# Edits to a minibinder against an Oceanospirillaceae heme-binding protein

The target is a heme-binding protein from Oceanospirillaceae.

Target sequence: MTTAAIQQTVAATESAIQLCMAAMEQAKSLQIQICVCVVDLAGEPLAAIRMNGAPLISPEVARKKAFTAVSFGKPTLDWQTNLANRQNVLLGLQSEPNFTFLGGGLPIKVNDTVVGAIGVSGGNEQQDIECATHAIQSVFHNN

Starting binder sequence: DEDISLNAYRDGDKLTFEFITEDDTFILTVPKPSPEMIKKVAELIIKWLAPGYEVEMDGNKIKIRRKKR

In silico complex, binder last:
Amino acid sequence: MTTAAIQQTVAATESAIQLCMAAMEQAKSLQIQICVCVVDLAGEPLAAIRMNGAPLISPEVARKKAFTAVSFGKPTLDWQTNLANRQNVLLGLQSEPNFTFLGGGLPIKVNDTVVGAIGVSGGNEQQDIECATHAIQSVFHNN
Amino acid sequence: DEDISLNAYRDGDKLTFEFITEDDTFILTVPKPSPEMIKKVAELIIKWLAPGYEVEMDGNKIKIRRKKR
Repeated sequence: MTTAAIQQTVAATESAIQLCMAAMEQAKSLQIQICVCVVDLAGEPLAAIRMNGAPLISPEVARKKAFTAVSFGKPTLDWQTNLANRQNVLLGLQSEPNFTFLGGGLPIKVNDTVVGAIGVSGGNEQQDIECATHAIQSVFHNN
Repeated sequence: DEDISLNAYRDGDKLTFEFITEDDTFILTVPKPSPEMIKKVAELIIKWLAPGYEVEMDGNKIKIRRKKR
């Protein structure tokens, strides 16, 4: 895939589906069942997968992780460190219905430019991050 | 492998794909579908998960068959 095509079509439906399937490949390797949501720059879902057996809450949590990651342009896990000394910000953000600081949301970046985000939920926090990371690495190639 | 089921249907404004094999079961949802999207998405799923097969449309039905060598 060309670099220009990814940047200009940002999480195009085809790329979003590839990301979902790559995340699921990693989930199968980890023997977990996940949900994945890929969003565009507006935080709108482009594609989502629910594996059979994924926890009931996981589709919504995956969506929140993707939304948060694209909104702020950084991994959702980064918020846990970022908010350790900013309790007022944490309290304000916790009331936002689409916000989560749970790890597993990653921005999709091309040359430091956010083009969308992926969110994964269904395993533990490390497993969710690993699935999201694998998905981006598998689909995003600059050759 | 040989027992692959891929079904597509609309659920409101979303296009939903159900992929079932003995080893894999998942639902993929695509909001904002385009008219050509059923075949394109089916082809992408099969290319990724069952590359020895190809997709053919019979109206709105997805047919999956082994590639000839």

All structures and binding outcomes here are computed predictions, not measurements.

## p.Met37Ile

The first candidate puts isoleucine in place of Met37, a binder helix residue that only grazes target Thr13. The edit is predicted to diminish binding sharply, and the starting design remains the baseline. No reliable bound arrangement emerges. The loss of so marginal a contact does not explain an effect this large.

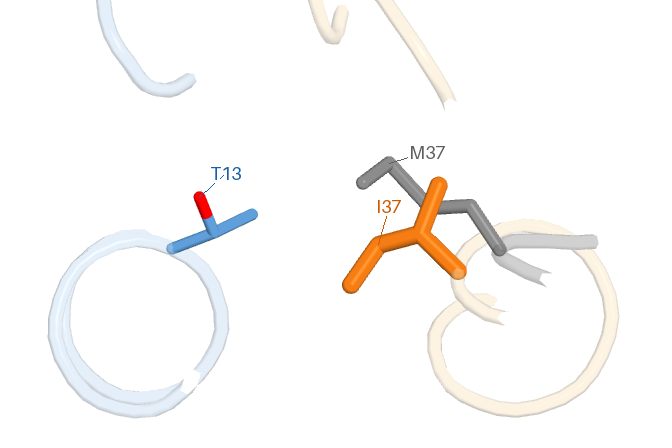
The p.Met37Ile edit near target Thr13, with the old side chain in gray, the new one in orange and target residues in blue. These views use one predicted model apiece and draw its polar contacts as dashes; the text counts only contacts that most of the models share.

## p.Ile27Glu/p.Leu44Met

Ile27, in the binder's third strand, makes a backbone hydrogen bond with target Arg50, while Leu44 in the helix rests against target Glu14, Ile17 and Gln18. Together the edits are predicted to boost binding, and this candidate becomes the baseline. Glu27 keeps the backbone bond, Met44 contacts Glu14 and Ile17, and binder Lys40 now packs against Glu14. An acid near Arg50 and a more flexible side chain against the target helix could each help, but their contributions cannot be separated.

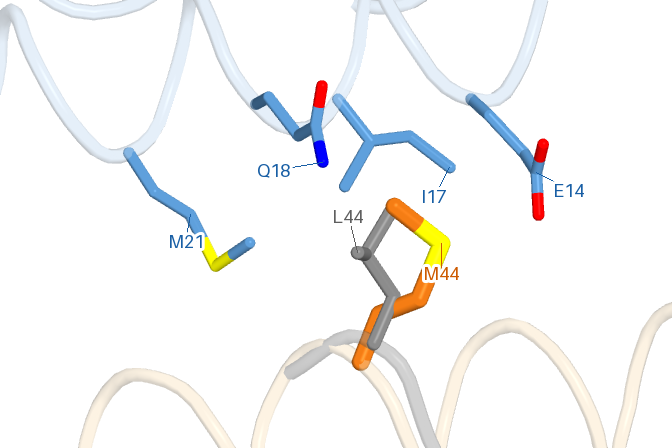
The p.Leu44Met edit with target Glu14, Ile17, Gln18 and Met21.

## p.Phe26Glu/p.Glu27Asp/p.Leu49Asn

Binder Phe26 lies against target Met24 and Ile49, Glu27 pairs with the backbone of target Arg50, and Leu49 skims target Met24 and Lys28. Predicted binding is greatly diminished, so the baseline stands. The complex cannot be modelled with confidence. Putting a charge on a hydrophobic patch at position 26 is a plausible cause, although either accompanying edit may contribute.

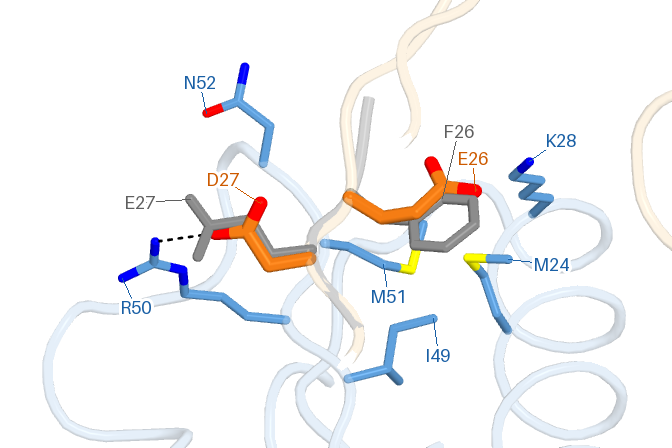
The p.Phe26Glu/p.Glu27Asp edits with nearby target residues, including Met24, Ile49 and Arg50.

## p.Phe26Leu

Leucine alone replaces binder Phe26, whose ring spans target Met24 and Ile49. This is predicted to diminish binding severely and is not kept. Leu26 touches Ile49 but misses Met24. The binder also loses the salt bridge from Asp24 to target Lys28, and the packing of Leu28 against target Ile49 and of Pro31 against target Pro45. Hydrophobicity alone seems insufficient: the ring's reach may help seat the whole strand.

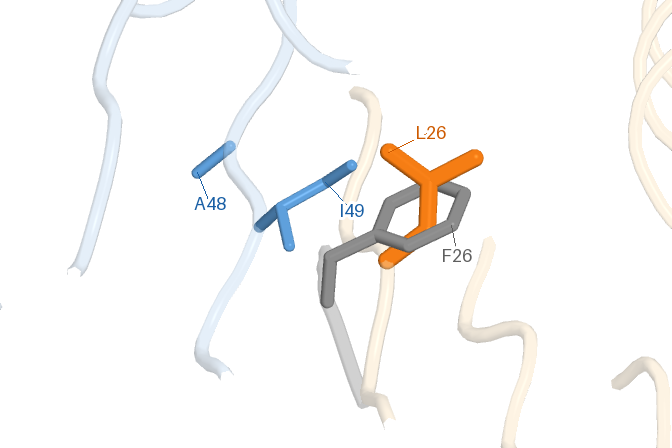
The p.Phe26Leu edit with target Ala48 and Ile49, the old binder superimposed on the new pose.

## p.Thr25Glu/p.Phe26Tyr/p.Met44Asn

Binder Thr25 packs against target Asn52 and shares a backbone hydrogen bond with it. Phe26 covers target Met24 and Ile49, and Met44 meets target Glu14 and Ile17. The combination is predicted to diminish binding heavily and is dropped. No dependable pose is found. Both the tyrosine hydroxyl and the asparagine add polarity at nonpolar contacts, which may be costly, but no edit can be singled out.

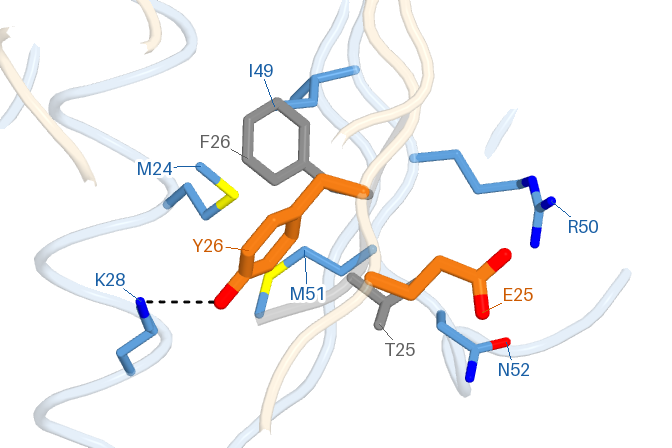
The p.Thr25Glu/p.Phe26Tyr edits with surrounding target residues, including Met24, Ile49 and Asn52.

## p.Trp48Arg

Trp48, on the binder helix, lies across target Gln18, Met21, Ala22 and Glu25 and hydrogen bonds to Glu25. Arginine here is predicted to boost binding and enters the baseline. Arg48 still packs against Met21 and Ala22, hydrogen bonds to Gln18 and forms a salt bridge with Glu25, although binder Val30 loses touch with target Ile17. Arginine probably suits this mixed surface because its aliphatic stem covers the nonpolar part while its charged tip complements the acid.

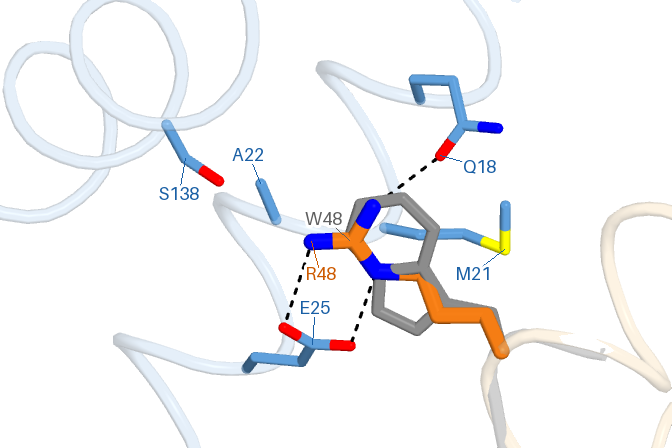
The p.Trp48Arg edit with target Gln18, Met21, Ala22 and Glu25.

## p.Arg48Tyr

Tyrosine replaces binder Arg48, which engages target Gln18, Met21, Ala22 and Glu25. The prediction is for strongly diminished binding, and arginine stays. Tyr48 packs against Met21 and Glu25 and hydrogen bonds to the latter, but the salt bridge and the Gln18 and Ala22 contacts disappear. Added packing by binder Phe26 on target Met21 and Met51, and by Val30 on target Ile17, does not compensate. Tyrosine may fall short because it offers neither arginine's charge nor tryptophan's breadth.

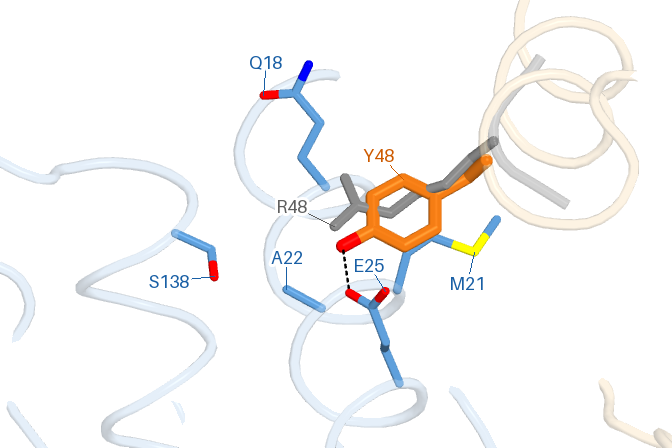
The p.Arg48Tyr edit with target Gln18, Met21, Ala22 and Glu25.

## p.Thr25Asp

Thr25, at the start of the binder's third strand, contacts target Asn52 through packing and a backbone hydrogen bond. A boost in binding is predicted for aspartate, which is carried forward. Asp25 retains these interactions and adds a further hydrogen bond to Asn52. Binder Phe26 reaches target Met51, while Arg48 gives up its bond to target Gln18. The short carboxylate side chain is a good hydrogen-bond acceptor and likely secures this end of the strand pairing.

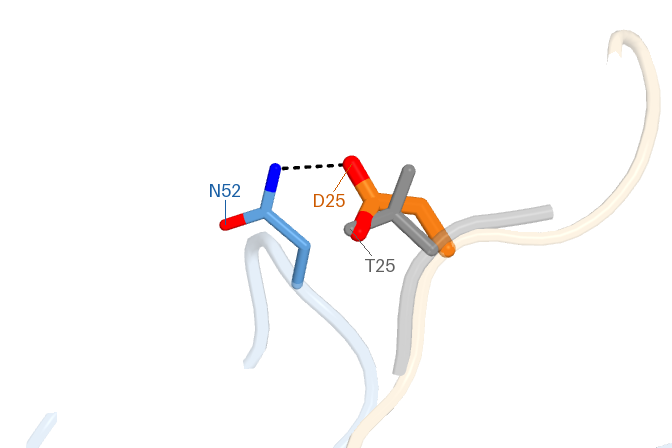
The p.Thr25Asp edit beside target Asn52.

## p.Glu27Ala/p.Ile45Phe

In the current baseline, binder Glu27 makes both a backbone hydrogen bond and a salt bridge with target Arg50, and Ile45 in the helix brushes target Met21. The pair is predicted to diminish binding markedly and is set aside. Ala27 keeps only the backbone bond. Phe45 packs against target Ile17 and Met21, and binder Phe26 also reaches Met21. However, binder Pro31, Lys40 and Val41 lose their packing against target Pro45, Glu14 and Ile17, respectively. The bulky ring may displace its neighbours, though the alanine could share responsibility.

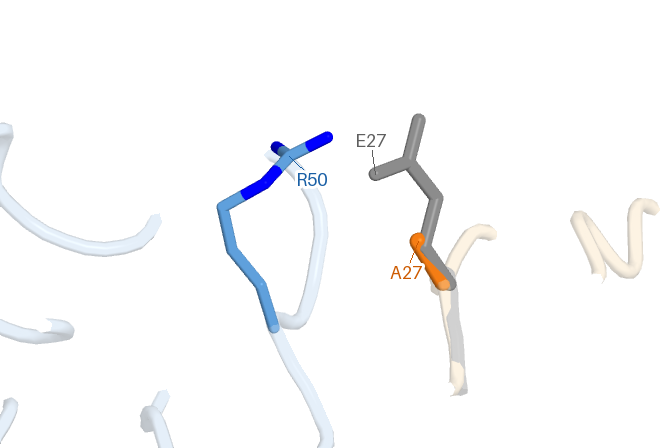
The p.Glu27Ala edit beside target Arg50.

## p.Asp23Gly/p.Arg48Tyr

Asp23, in a binder loop, sits at the fringe of target Lys28, while Arg48 packs against target Met21, Ala22 and Glu25 and pairs with the charge of Glu25. This candidate is predicted to diminish binding substantially, leaving the baseline in place. Gly23 remains peripheral. Tyr48 packs only against Met21 and offers Glu25 a hydrogen bond instead of a salt bridge. Since tyrosine alone gave a similar outcome, it is the likelier cause.

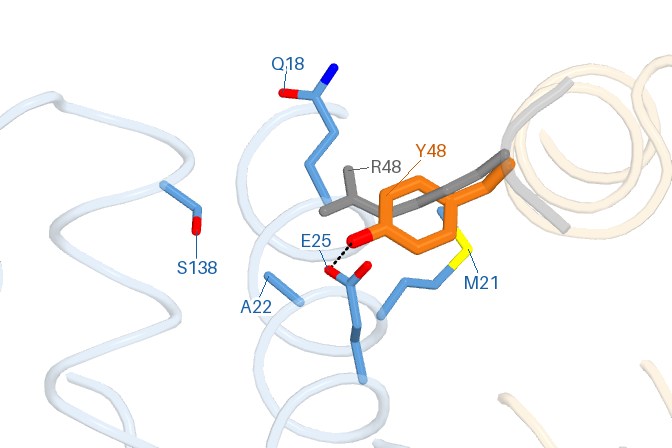
The p.Arg48Tyr edit with target Gln18, Met21, Ala22 and Glu25.

## p.Asp23Lys/p.Asp24Tyr/p.Pro31Phe

These edits fall in the loops flanking the binder's third strand. Asp23 scarcely reaches target Lys28, Asp24 forms a salt bridge with it, and Pro31 rests on target Pro45 and Leu46. The set is predicted to boost binding and becomes the baseline.

Lys23 hydrogen bonds to Lys28 through backbone atoms, and Tyr24 trades the salt bridge for packing against target Met24 and Lys28. Phe31 covers target Pro45, Leu46, Ala47 and Ala48 and makes a backbone hydrogen bond with Leu46, plausibly using the amide hydrogen that proline lacks. Binder Lys32 also gains a salt bridge with target Asp40, Arg48 regains its bond to target Gln18, and Leu49 packs against target Met21. Broader contact at both ends of the strand may explain the gain, but no edit is tested alone.

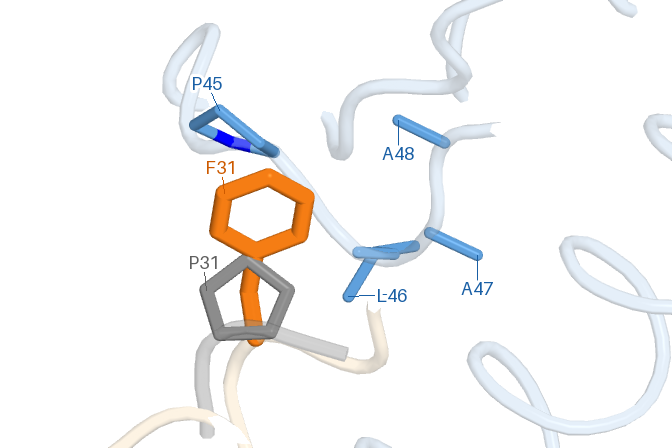
The p.Pro31Phe edit with target Pro45, Leu46, Ala47 and Ala48.

## p.Ser5Tyr

Ser5, in the binder's first strand, has no persistent contact with the target. Tyrosine leaves predicted binding essentially unchanged and is not adopted. Tyr5 likewise makes no lasting contact, so its ring probably has nothing to contribute. Binder Leu28 loses its packing against target Ile17 without evident cost.

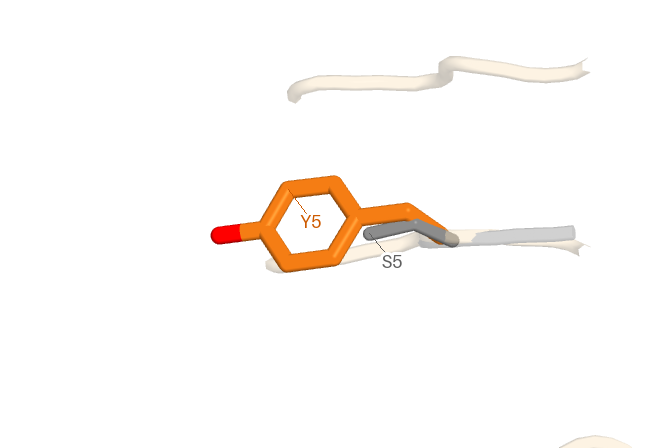
The p.Ser5Tyr edit, with no target residue near enough to be drawn.

## p.Glu27Thr/p.Met37Asp/p.Val41Ile

Binder Glu27 holds target Arg50 by a backbone bond and a salt bridge, Met37 now touches target Val10 and Thr13, and Val41 meets target Ile17. Little change in binding is predicted, and the baseline is retained. Thr27 keeps only the backbone bond, Asp37 has no stable contact, and Ile41 still meets Ile17, which binder Leu28 no longer does. The salt bridge and the methionine's packing appear dispensable in this combination.

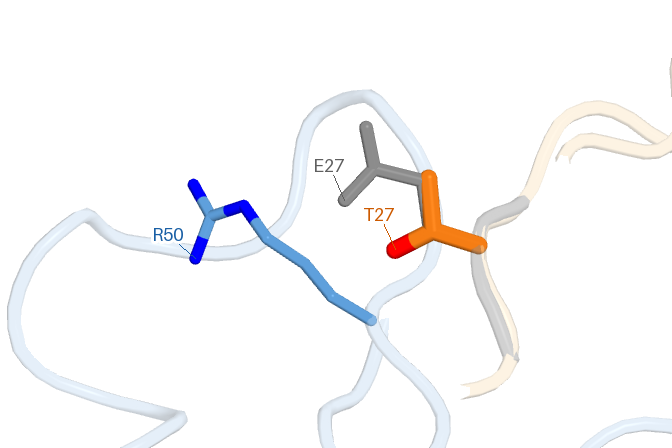
The p.Glu27Thr edit beside target Arg50.

## p.Tyr24Leu/p.Glu27Arg/p.Met37Leu

Binder Tyr24 lies against target Met24 and Lys28, Glu27 pairs with target Arg50, and Met37 contacts target Val10 and Thr13. These edits are predicted to diminish binding and are not carried forward. Leu24 touches only Met24, Leu37 just grazes Thr13, and Arg27 keeps the backbone bond but brings a positive charge close to Arg50. Also lost are the binder's Lys23 bond to target Lys28, the extra Asp25 bond to target Asn52 and the Lys32 salt bridge to target Asp40. Charge repulsion and reduced packing are both plausible causes.

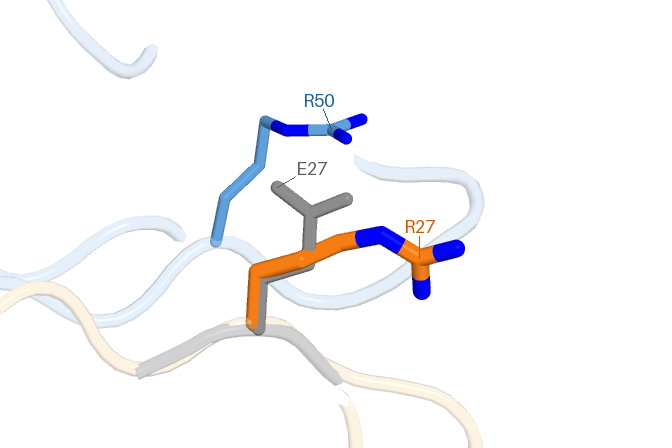
The p.Glu27Arg edit beside target Arg50.

## p.Glu27Thr

Threonine alone replaces binder Glu27, the backbone and salt-bridge partner of target Arg50. Predicted binding holds about steady, and glutamate stays in the baseline. Thr27 preserves the backbone hydrogen bond without the salt bridge. This suggests that the charge pair adds little, or that threonine's preference for strands offsets its loss.

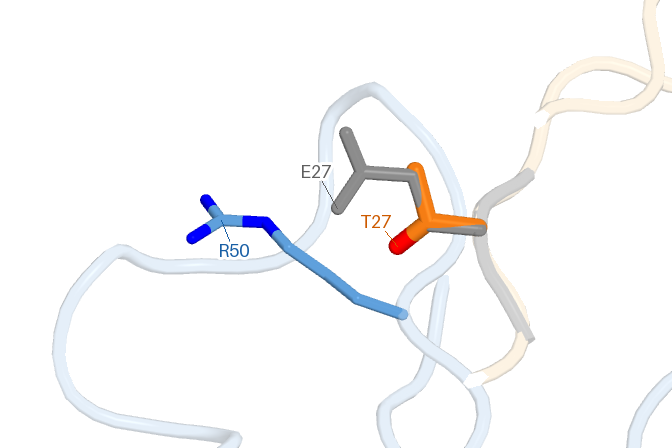
The p.Glu27Thr edit beside target Arg50.

## p.Glu36Ser/p.Val41Ile

Glu36, in a binder loop, makes no lasting target contact, whereas Val41 in the helix packs against target Ile17. The candidate is predicted to have no appreciable effect on binding and is not kept. Ser36 remains out of contact, and Ile41 meets the same Ile17. The site seems to accommodate the slightly larger side chain without rewarding it.

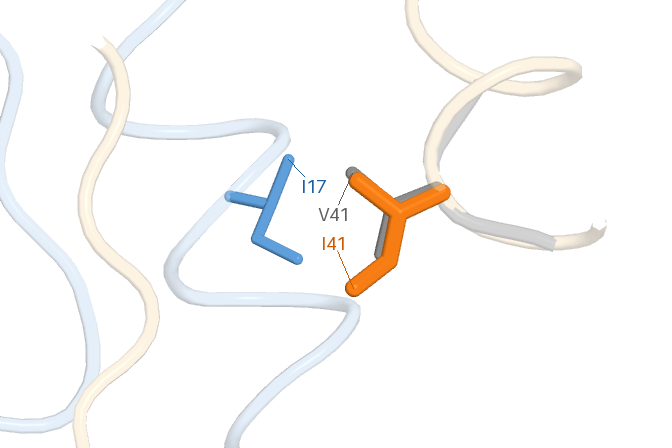
The p.Val41Ile edit beside target Ile17.

## p.Ile20Val

Ile20 belongs to the binder's second strand and does not consistently touch the target. With valine, predicted binding is much the same, so the baseline stands. Val20 also stays clear of the interface, and this conservative shortening probably leaves the fold undisturbed.

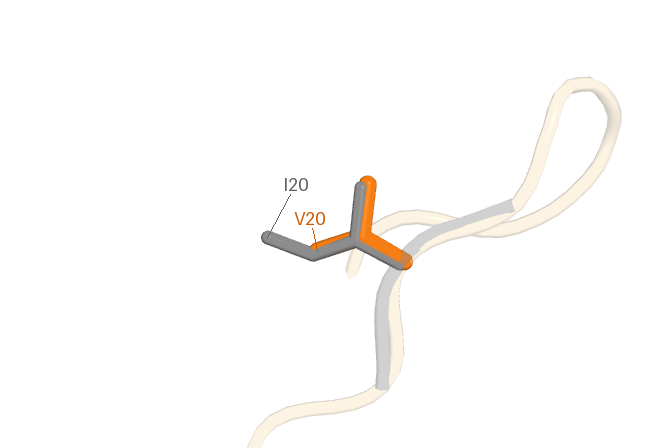
The p.Ile20Val edit, with no target residue close enough to show.

## p.Glu27Thr/p.Thr29Ile

Binder Glu27 and Thr29 make backbone hydrogen bonds with target Arg50 and Ala48, respectively, and Glu27 adds its salt bridge. The edits are predicted neither to boost nor to diminish binding noticeably, and are not adopted. Both backbone bonds survive, while the salt bridge and the packing of binder Leu28 against target Ile17 are lost. Threonine and isoleucine both suit strands, which may explain why they are tolerated where the backbone makes the main contact.

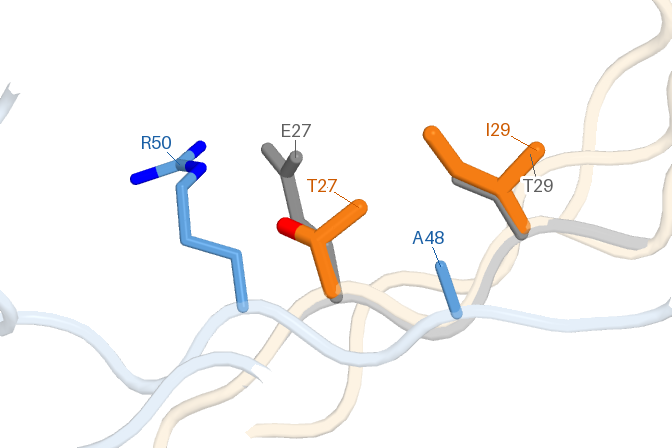
The p.Glu27Thr/p.Thr29Ile edits with target Ala48 and Arg50.

## The resulting design and the target's preferences

The best design overall carries p.Asp23Lys/p.Asp24Tyr/p.Thr25Asp/p.Ile27Glu/p.Pro31Phe/p.Leu44Met/p.Trp48Arg. Its interface is modelled with confidence, and its predicted binding is greatly boosted relative to the start.

Final binder sequence: DEDISLNAYRDGDKLTFEFITEKYDFELTVFKPSPEMIKKVAEMIIKRLAPGYEVEMDGNKIKIRRKKR

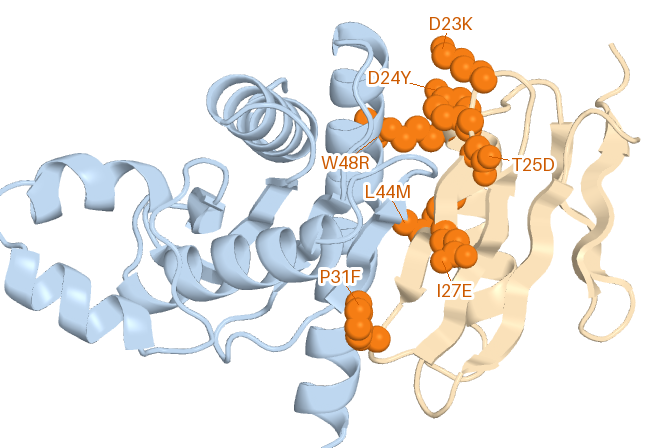
The final complex, with the target in pale blue, the binder in pale orange and side chains that differ from the start as orange spheres.

The predictions favor a binder strand whose positions 25, 27, 29 and 31 pair with the backbone of target Asn52, Arg50, Ala48 and Leu46. Aspartate is preferred to threonine at 25, glutamate or threonine serves at 27, and threonine or isoleucine at 29. Between these, Phe26 covers target Met24, Ile49 and Met51, while Leu28 and Val30 meet target Ile17. Aromatic residues at 24 and 31, favored as a set with Lys23, extend the packing at either end.

On the binder helix, the predictions favor nonpolar side chains at 41, 44 and 49 against target Ile17 and Met21. At 48 they favor arginine, which combines packing with a salt bridge to target Glu25. The edits tried at noncontacting positions 5, 20 and 36 bring no predicted benefit.

The clearest changes to avoid are leucine at 26, tyrosine at 48 and, for reasons the contacts leave open, isoleucine at 37. Added polarity at 26, 44 or 49, a bulky ring at 45 and a positive charge at 27 also look unfavorable in the predictions, although each is seen only alongside other edits.